# Reading an antibody interface, change by change

The starting design is an antibody Fv that sits against a helix of the Arabidopsis Costars family protein At4g33640, reaching onto the adjoining strand and a proline-rich loop. All structures and outcomes here are computed predictions, not laboratory measurements.

Target sequence: MNVDEEIQKLEEEIHRLGSRQTDGSYKVTFGVLFNDDRCANIFEALVGTLRAAKKRKIVAFEGELLLQGVHDKVEITLRPTPPPPQAAAATAASS

Starting design: VH: QITLKESGPTLVKPTQTLTLTCTFSGFSPTYRVELISWIRQPPGKALEWLASIYGSGSKEYNPSLKSRLTVTKDTSKNQVVLTMTNMDPVDTATYYCARMLLGRQDYWGQGTLVTVSS VL: DIQMTQSPSSLSTSVGDRVTITCRASQDINKSVAWYQQKPGKAPKLLIYDASKLQSGVASRFSGSGSGTDFTFTISSLQPEDVATYFCQQDYKFPITFGQGTKLEIK

Here is the predicted structure of the unmutated complex.
Amino acid sequence: MNVDEEIQKLEEEIHRLGSRQTDGSYKVTFGVLFNDDRCANIFEALVGTLRAAKKRKIVAFEGELLLQGVHDKVEITLRPTPPPPQAAAATAASS
Amino acid sequence: QITLKESGPTLVKPTQTLTLTCTFSGFSPTYRVELISWIRQPPGKALEWLASIYGSGSKEYNPSLKSRLTVTKDTSKNQVVLTMTNMDPVDTATYYCARMLLGRQDYWGQGTLVTVSS
Amino acid sequence: DIQMTQSPSSLSTSVGDRVTITCRASQDINKSVAWYQQKPGKAPKLLIYDASKLQSGVASRFSGSGSGTDFTFTISSLQPEDVATYFCQQDYKFPITFGQGTKLEIK
């Protein structure tokens, strides 16, 4: 699985395991992601995928290190996903 | 322009497997938080979410029914298929497919009534 | 799992009246609530999302409010075509759950 495919799967897993925020973002802790059985089967190097996603501004989290047992409570935020271009263009004017 | 339509049998016998197809148009669920959901409603009762499927093929199931449910997609046909095993008369309901965008069901099919009876 | 509890279960009122329906979540879900209208024999229709935002094409007499655990759906002036069952849905996290519904009738 290449990095682009891993980042897409990461977005889906944060959406699946996370909780929706008022601004449309989703939040989940690093510990929840790391200890999830599906995530363990999908990602060879979860921390590497998280860092790549942060560099692309798809996710946000504090700090540079994500160590199991130490950083389990660090929040991973999936940034809000814009609506689909075709179906939602007319509603964007209201915000 | 966005449409969904359920198709499949309207009568099944107890213990049989139900297979329903959702055919949709006007959107593509390859967008990462645009899902297709299956939801049922027994006559005169509340809606119950059954399953959702991502454009990638990743799935979520209602935990109380997970052992009986399978959802798959056929991207080339714009179809999503729900399979539910070991049907029982209590499973008699109208079955809907819907587009789930950012958590909410903004477009619904018309529904199909499935009766489970001997 | 997050439970959504609606009240009242049924309601009978007159054309022109203000209608209020409430939904309580079993935990804090911020504003992650949608409201649906289901007319007899029809599929549900989305009216309100994010607790208070009106879906495109929905009449302005429909509104929603609330945050946290307590949510309110309002019809400012009931019309004959508003005879339906109304229900809430949380979209905070999986599994997706619905309120049991409120049947609205006209006297």

Numbering runs sequentially along each chain, without an antibody numbering scheme. Antibody residues carry a VH or VL label, and unlabelled residues belong to the target.

On the helix, VH Arg32 pairs with Glu11, VH Tyr54 lies against Glu12 and His15, and VL Phe94 covers His15 and Arg16. VH Glu60 forms salt bridges with Arg16 and Arg38. VL Tyr92 and VL Asp50 meet the strand at Arg20, while VH Tyr31 rests on Pro84.

## 1. VH Glu60Phe/Asp106Tyr

Q: Does VH Glu60Phe/Asp106Tyr make this binder stickier?

A: Yes, it is predicted to be stickier, and it becomes the working design. VH Phe60 gives up the salt bridges but still lies against Arg16, whose flat charged group can suit an aromatic ring. VH position 106 has no lasting contact before or after. The pose shifts, and VL Asn30 loses its hydrogen bond to the Arg20 backbone. Neither change can take the credit alone.

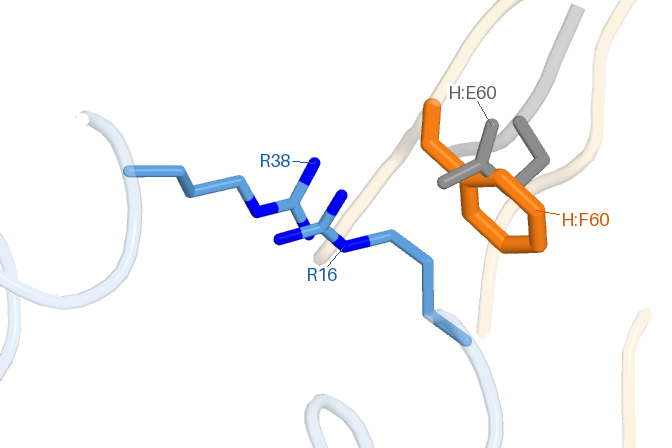
VH Glu60Phe beside target Arg16 and Arg38, with the old side chain gray, the new one orange and target residues blue. Throughout, dashed lines are the polar contacts of just the one model drawn; the text goes by what most predictions agree on, which may be fewer bonds.

## 2. VH Tyr54Leu/Gly103Arg

Q: Can I order VH Tyr54Leu/Gly103Arg without worrying about losing binding?

A: No, predicted binding drops sharply. VH Tyr54 both packs against and hydrogen-bonds to Glu12 and His15, and a leucine side chain cannot make such bonds. VH Gly103 grazes Arg20, so arginine there could bring like charges together. Either might hurt, but the variant has no reliable pose to inspect.

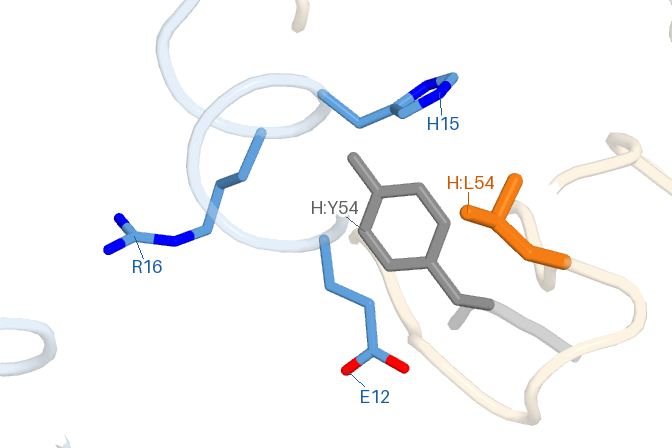
VH Tyr54Leu with target Glu12, His15 and Arg16.

## 3. VH Tyr54Trp/VL Tyr92Leu

Q: Judge VH Tyr54Trp/VL Tyr92Leu: does binding drop?

A: Yes, modelled binding falls steeply, and the variant's placement is uncertain. Tryptophan enlarges the ring facing Glu12 and His15, while leucine removes the ring lying on Ser19 and Arg20. With both patches altered, this variant cannot separate their effects.

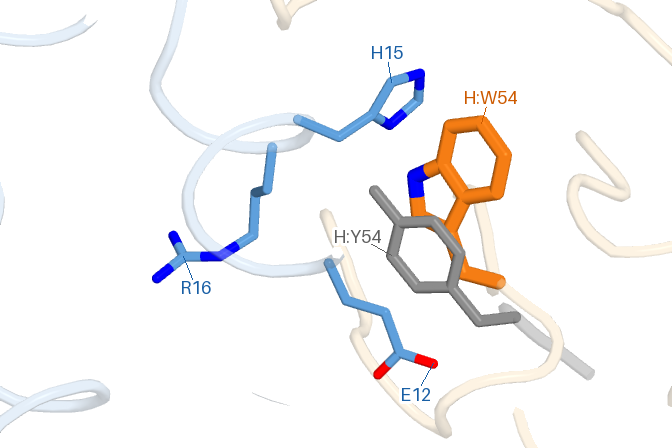
VH Tyr54Trp, laid onto the earlier pose, with target Glu12, His15 and Arg16.

## 4. VL Tyr92Gln

Q: Claim: VL Tyr92Gln and the working design bind about equally. True or false?

A: False; the variant is predicted to bind far worse, and no dependable pose emerges. VL Tyr92 covers Ser19 and Arg20 and makes a backbone-to-backbone hydrogen bond with Arg20. Glutamine has the same backbone groups, so the likely loss is the broad ring that seats this loop on the strand. That would also fit the preceding leucine variant.

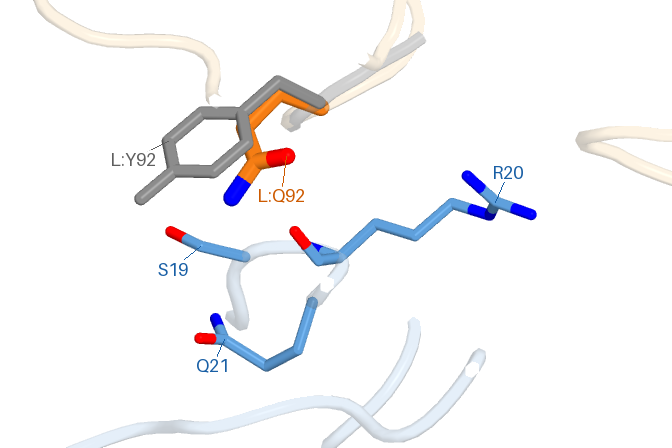
VL Tyr92Gln, laid onto the earlier pose, with target Ser19, Arg20 and Gln21.

## 5. VH Ser28Asn/Phe60Tyr

Q: Is VH Ser28Asn/Phe60Tyr expected to keep, gain or lose binding?

A: It is expected to lose a great deal. VH Tyr60 still rests on Arg16, VH Asn28 drops serine's faint touch on Gln86, and VH Tyr54 loses its hydrogen bond to the Glu12 backbone. These modest differences do not readily explain so large a fall.

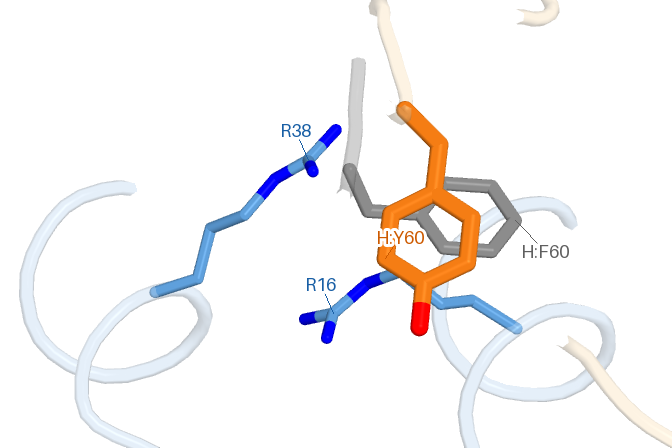
VH Phe60Tyr with target Arg16 and Arg38.

## 6. VH Lys59Asn

Q: Gain, loss or no change from VH Lys59Asn?

A: A predicted gain, and the change joins the working design. Both residues hydrogen-bond to Arg38 through their backbone, so the contacts offer no explanation. One plausible reading is that removing a positive charge near Arg38 eases repulsion.

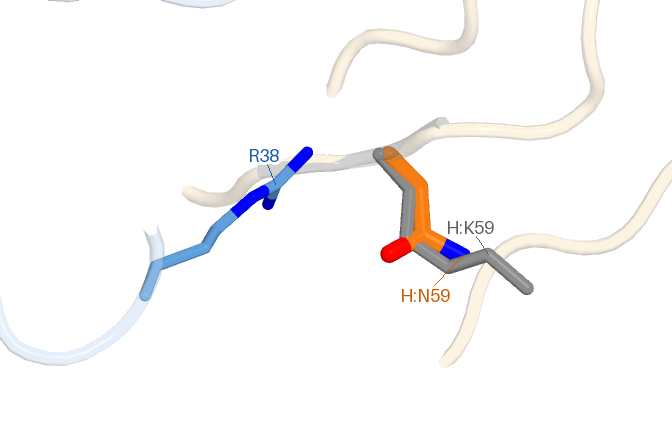
VH Lys59Asn with target Arg38.

## 7. VH Val33Leu/Gln105Phe

Q: Does VH Val33Leu/Gln105Phe make the binder stickier?

A: Yes, stickier in the prediction, and both changes are carried forward. VH Val33 touches Glu11 and His15, and the longer leucine also reaches Glu12, perhaps filling the space along the helix more snugly. VH position 105 makes no lasting contact with either side chain. The pose shifts too, so the gain belongs to the pair.

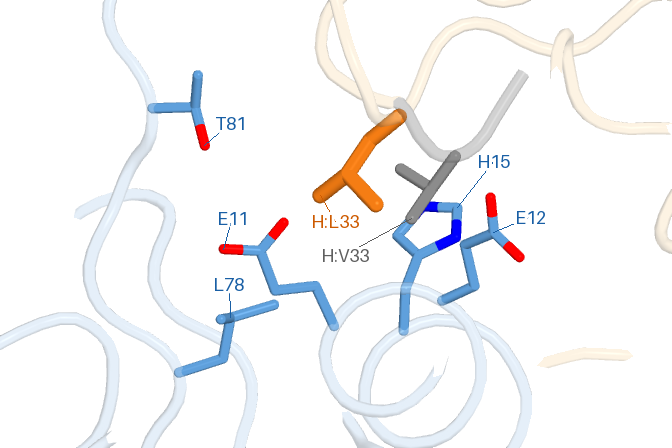
VH Val33Leu with target Glu11, Glu12, His15, Leu78 and Thr81.

## 8. VH Ser58Lys/VL Lys93Leu

Q: Can I order VH Ser58Lys/VL Lys93Leu without risking binding?

A: No, binding is expected to drop heavily. VH Ser58 hydrogen-bonds to Lys9 and Glu12, and a long, positive lysine could crowd that spot and repel Lys9. VL Lys93 only brushes Leu17, Gly18 and Ser19, but its replacement may matter too. The variant cannot be placed reliably, leaving the cause open.

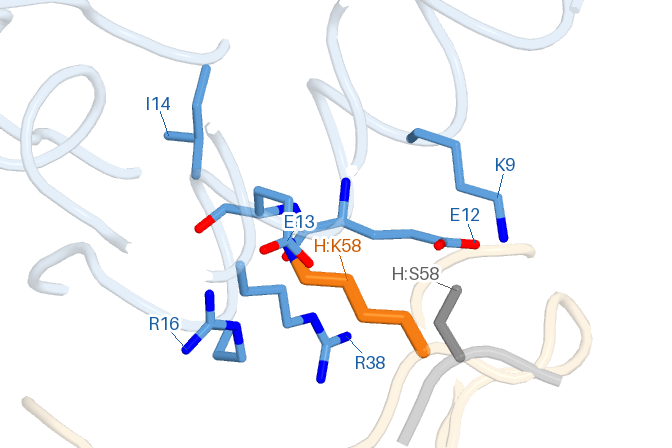
VH Ser58Lys, laid onto the earlier pose, with target Lys9, Glu12, Glu13, Ile14, Arg16 and Arg38.

## 9. VH Tyr106Asp

Q: Judge VH Tyr106Asp: does binding drop?

A: No, predicted binding holds steady. In the working design, VH Tyr106 now leans on Thr91. Restoring aspartate removes that contact, and VH Leu33 comes off Glu11, so neither contact seems essential. The working design keeps its tyrosine.

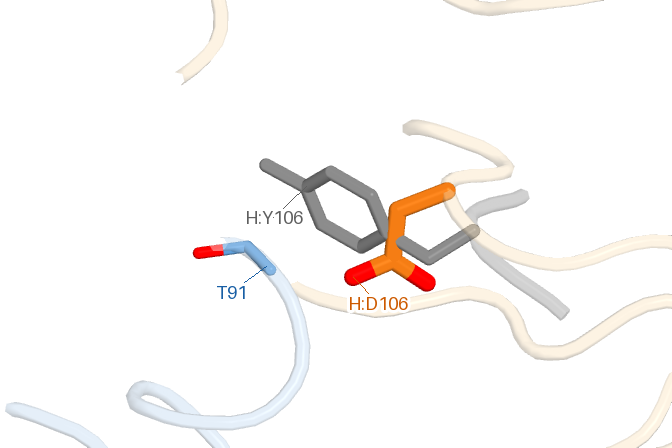
VH Tyr106Asp with target Thr91.

## 10. VH Pro29Leu

Q: Claim: VH Pro29Leu binds about as well as the working design. True or false?

A: True, as computed. Neither residue is in steady contact with the target, and the loop apparently manages without proline's rigidity. The change is not carried forward.

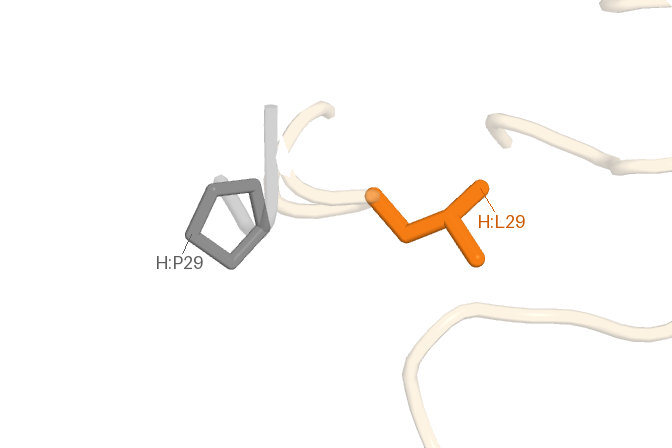
VH Pro29Leu, with no target residue close enough to draw.

## 11. VH Phe60Asp/Tyr106Asp

Q: Should we expect VH Phe60Asp/Tyr106Asp to keep, gain or lose binding?

A: It is expected to keep it, and the working design stands. VH Asp60 still lies against Arg16, while VH Asp106 lets go of Thr91. In a shifted pose, VH Tyr54 bonds to the Arg16 backbone and VH Ser56 gains contacts with Lys9 and Glu12. These may offset the lost contacts of VH Leu33 with Glu11 and VH Ser58 with Glu12. A ring at VH position 60 appears optional here.

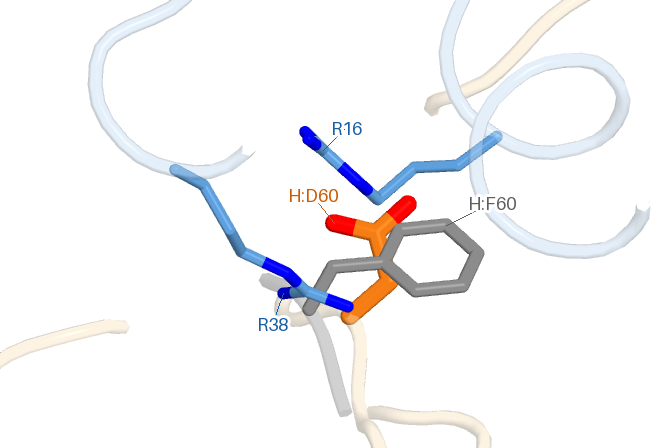
VH Phe60Asp with target Arg16 and Arg38.

## 12. VH Phe60Glu/Leu101Pro

Q: Gain, loss or no change from VH Phe60Glu/Leu101Pro?

A: A predicted loss. VH Glu60 stays on Arg16 and adds a salt bridge to Arg38, while VH Pro101 meets Pro84 in place of leucine's partner, Ala87. VH Tyr54 trades its bond to the Glu12 backbone for contacts with Arg16, and VH Arg32 bonds to the Arg79 backbone. VH Ser58, however, loses its bonds to Lys9 and Glu12. The rearrangement may cost more than the salt bridge returns, and either change could drive it.

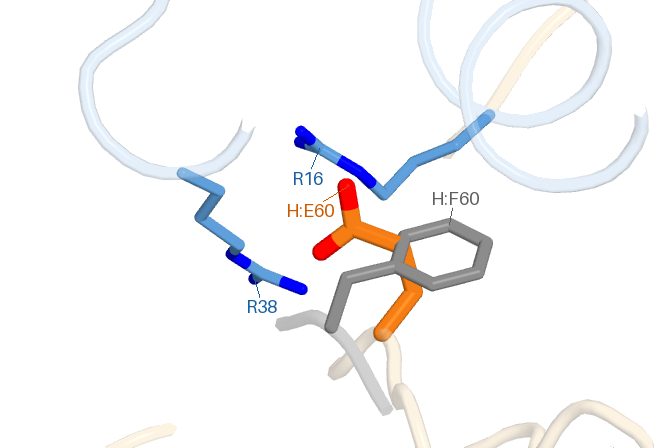
VH Phe60Glu with target Arg16 and Arg38.

## 13. VH Tyr31Asp/VL Lys93Asn

Q: Does VH Tyr31Asp/VL Lys93Asn make the binder stickier?

A: No, it is modelled as far less sticky, with no trustworthy pose. VH Tyr31 lies on Pro83 and Pro84, and aromatic rings pack well against prolines. A small, charged aspartate is probably a poor substitute. Still, the lightly touching VL Lys93 is replaced again, and its role remains unresolved.

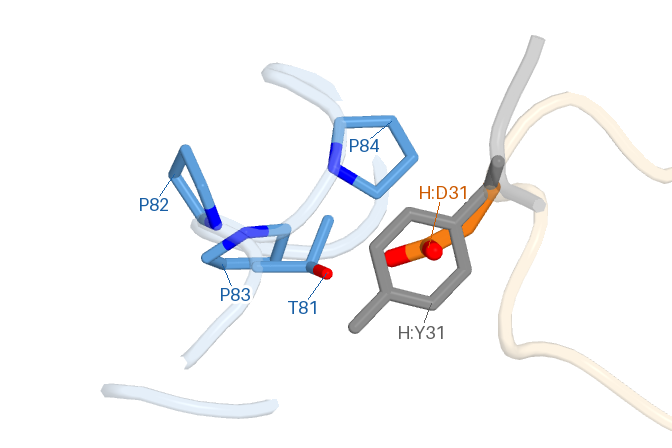
VH Tyr31Asp, laid onto the earlier pose, with target Thr81, Pro82, Pro83 and Pro84.

## 14. VH Arg32Tyr

Q: Can I order VH Arg32Tyr without worrying about losing binding?

A: Yes, going by the prediction, binding should hold steady. The salt bridge to Glu11 gives way to hydrogen bonds and packing with Glu11 and Thr81. That looks like an even trade, and the working design retains arginine.

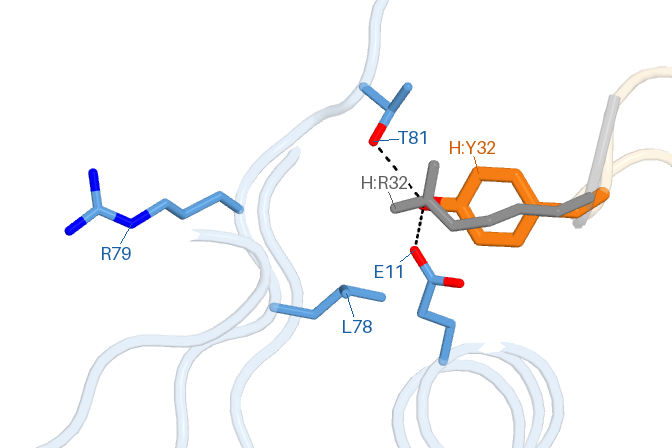
VH Arg32Tyr with target Glu11, Leu78, Arg79 and Thr81.

## 15. VH Asn59Asp

Q: Judge VH Asn59Asp: does binding drop?

A: No, computed binding stays level, and asparagine remains. The backbone hydrogen bond to Arg38 persists. Since a negative charge adds no clear benefit, the earlier gain here probably comes from shedding lysine's charge or length.

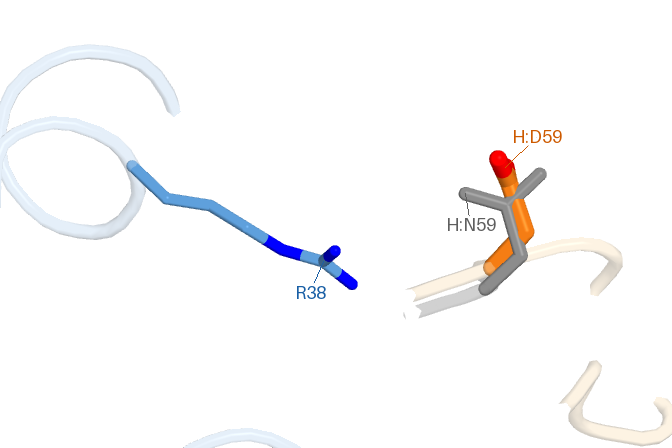
VH Asn59Asp with target Arg38.

## 16. VH Leu35Val/Tyr54Trp

Q: Claim: VH Leu35Val/Tyr54Trp and the working design bind about equally. True or false?

A: True, they are predicted to be about equal, so neither change is kept. The shorter VH Val35 only skims His15. VH Trp54 packs against Glu12, His15 and Arg16 and still hydrogen-bonds to His15. As the pose shifts, VH Gly55 and VH Ser56 gain helix contacts, while VH Ser58 loses its bond to Lys9 and VL Asp91 its salt bridge to Arg20.

Tryptophan can therefore fit. This suggests VL Tyr92Leu as the trouble in variant 3, although the surrounding sequence differs.

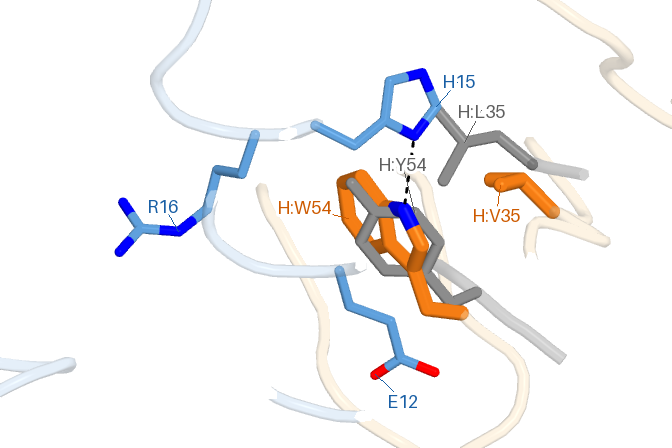
VH Leu35Val/Tyr54Trp with target Glu12, His15 and Arg16.

## The best design

The best design overall is variant 7, carrying VH Val33Leu/Lys59Asn/Glu60Phe/Gln105Phe/Asp106Tyr with VL unchanged. It is predicted to bind far better than the start, and its interface is modelled with confidence.

Final design: VH: QITLKESGPTLVKPTQTLTLTCTFSGFSPTYRLELISWIRQPPGKALEWLASIYGSGSNFYNPSLKSRLTVTKDTSKNQVVLTMTNMDPVDTATYYCARMLLGRFYYWGQGTLVTVSS VL: DIQMTQSPSSLSTSVGDRVTITCRASQDINKSVAWYQQKPGKAPKLLIYDASKLQSGVASRFSGSGSGTDFTFTISSLQPEDVATYFCQQDYKFPITFGQGTKLEIK

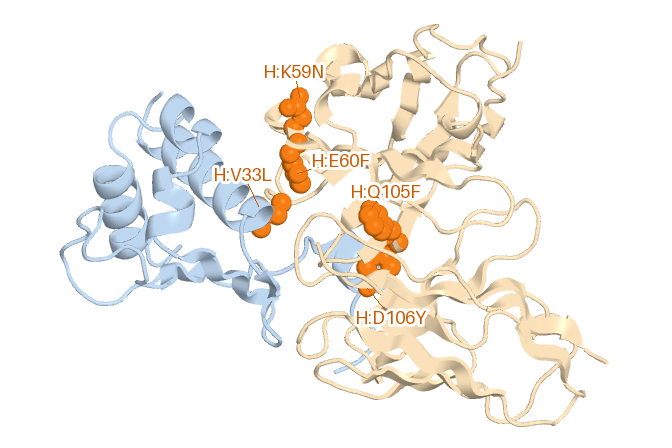
The whole final complex, with the target pale blue, the binder pale orange and side chains that differ from the start as orange spheres.

## What this target wants

The predictions favor aromatic rings on three patches. The clearest case is VL Tyr92 on Ser19 and Arg20, supported by VL Asp50 and VL Asp91 pairing with that arginine. Paired changes also point to a hydrogen-bonding ring, tyrosine or tryptophan, at VH position 54 against Glu12 and His15, and to VH Tyr31 on the prolines.

Around these, the favored designs have leucine at VH position 33, a small polar serine at VH position 58, and asparagine or aspartate at VH position 59. There is more freedom at VH position 32 (arginine or tyrosine), VH position 60 (phenylalanine or aspartate) and VH positions 29 and 106.

The predictions argue most directly against losing the ring at VL position 92 and against lysine at VH position 59. More tentatively, they discourage removing the rings at VH positions 31 and 54, adding positive charge beside Lys9 or Arg20, and accepting a new salt bridge at the expense of hydrogen bonds along the helix.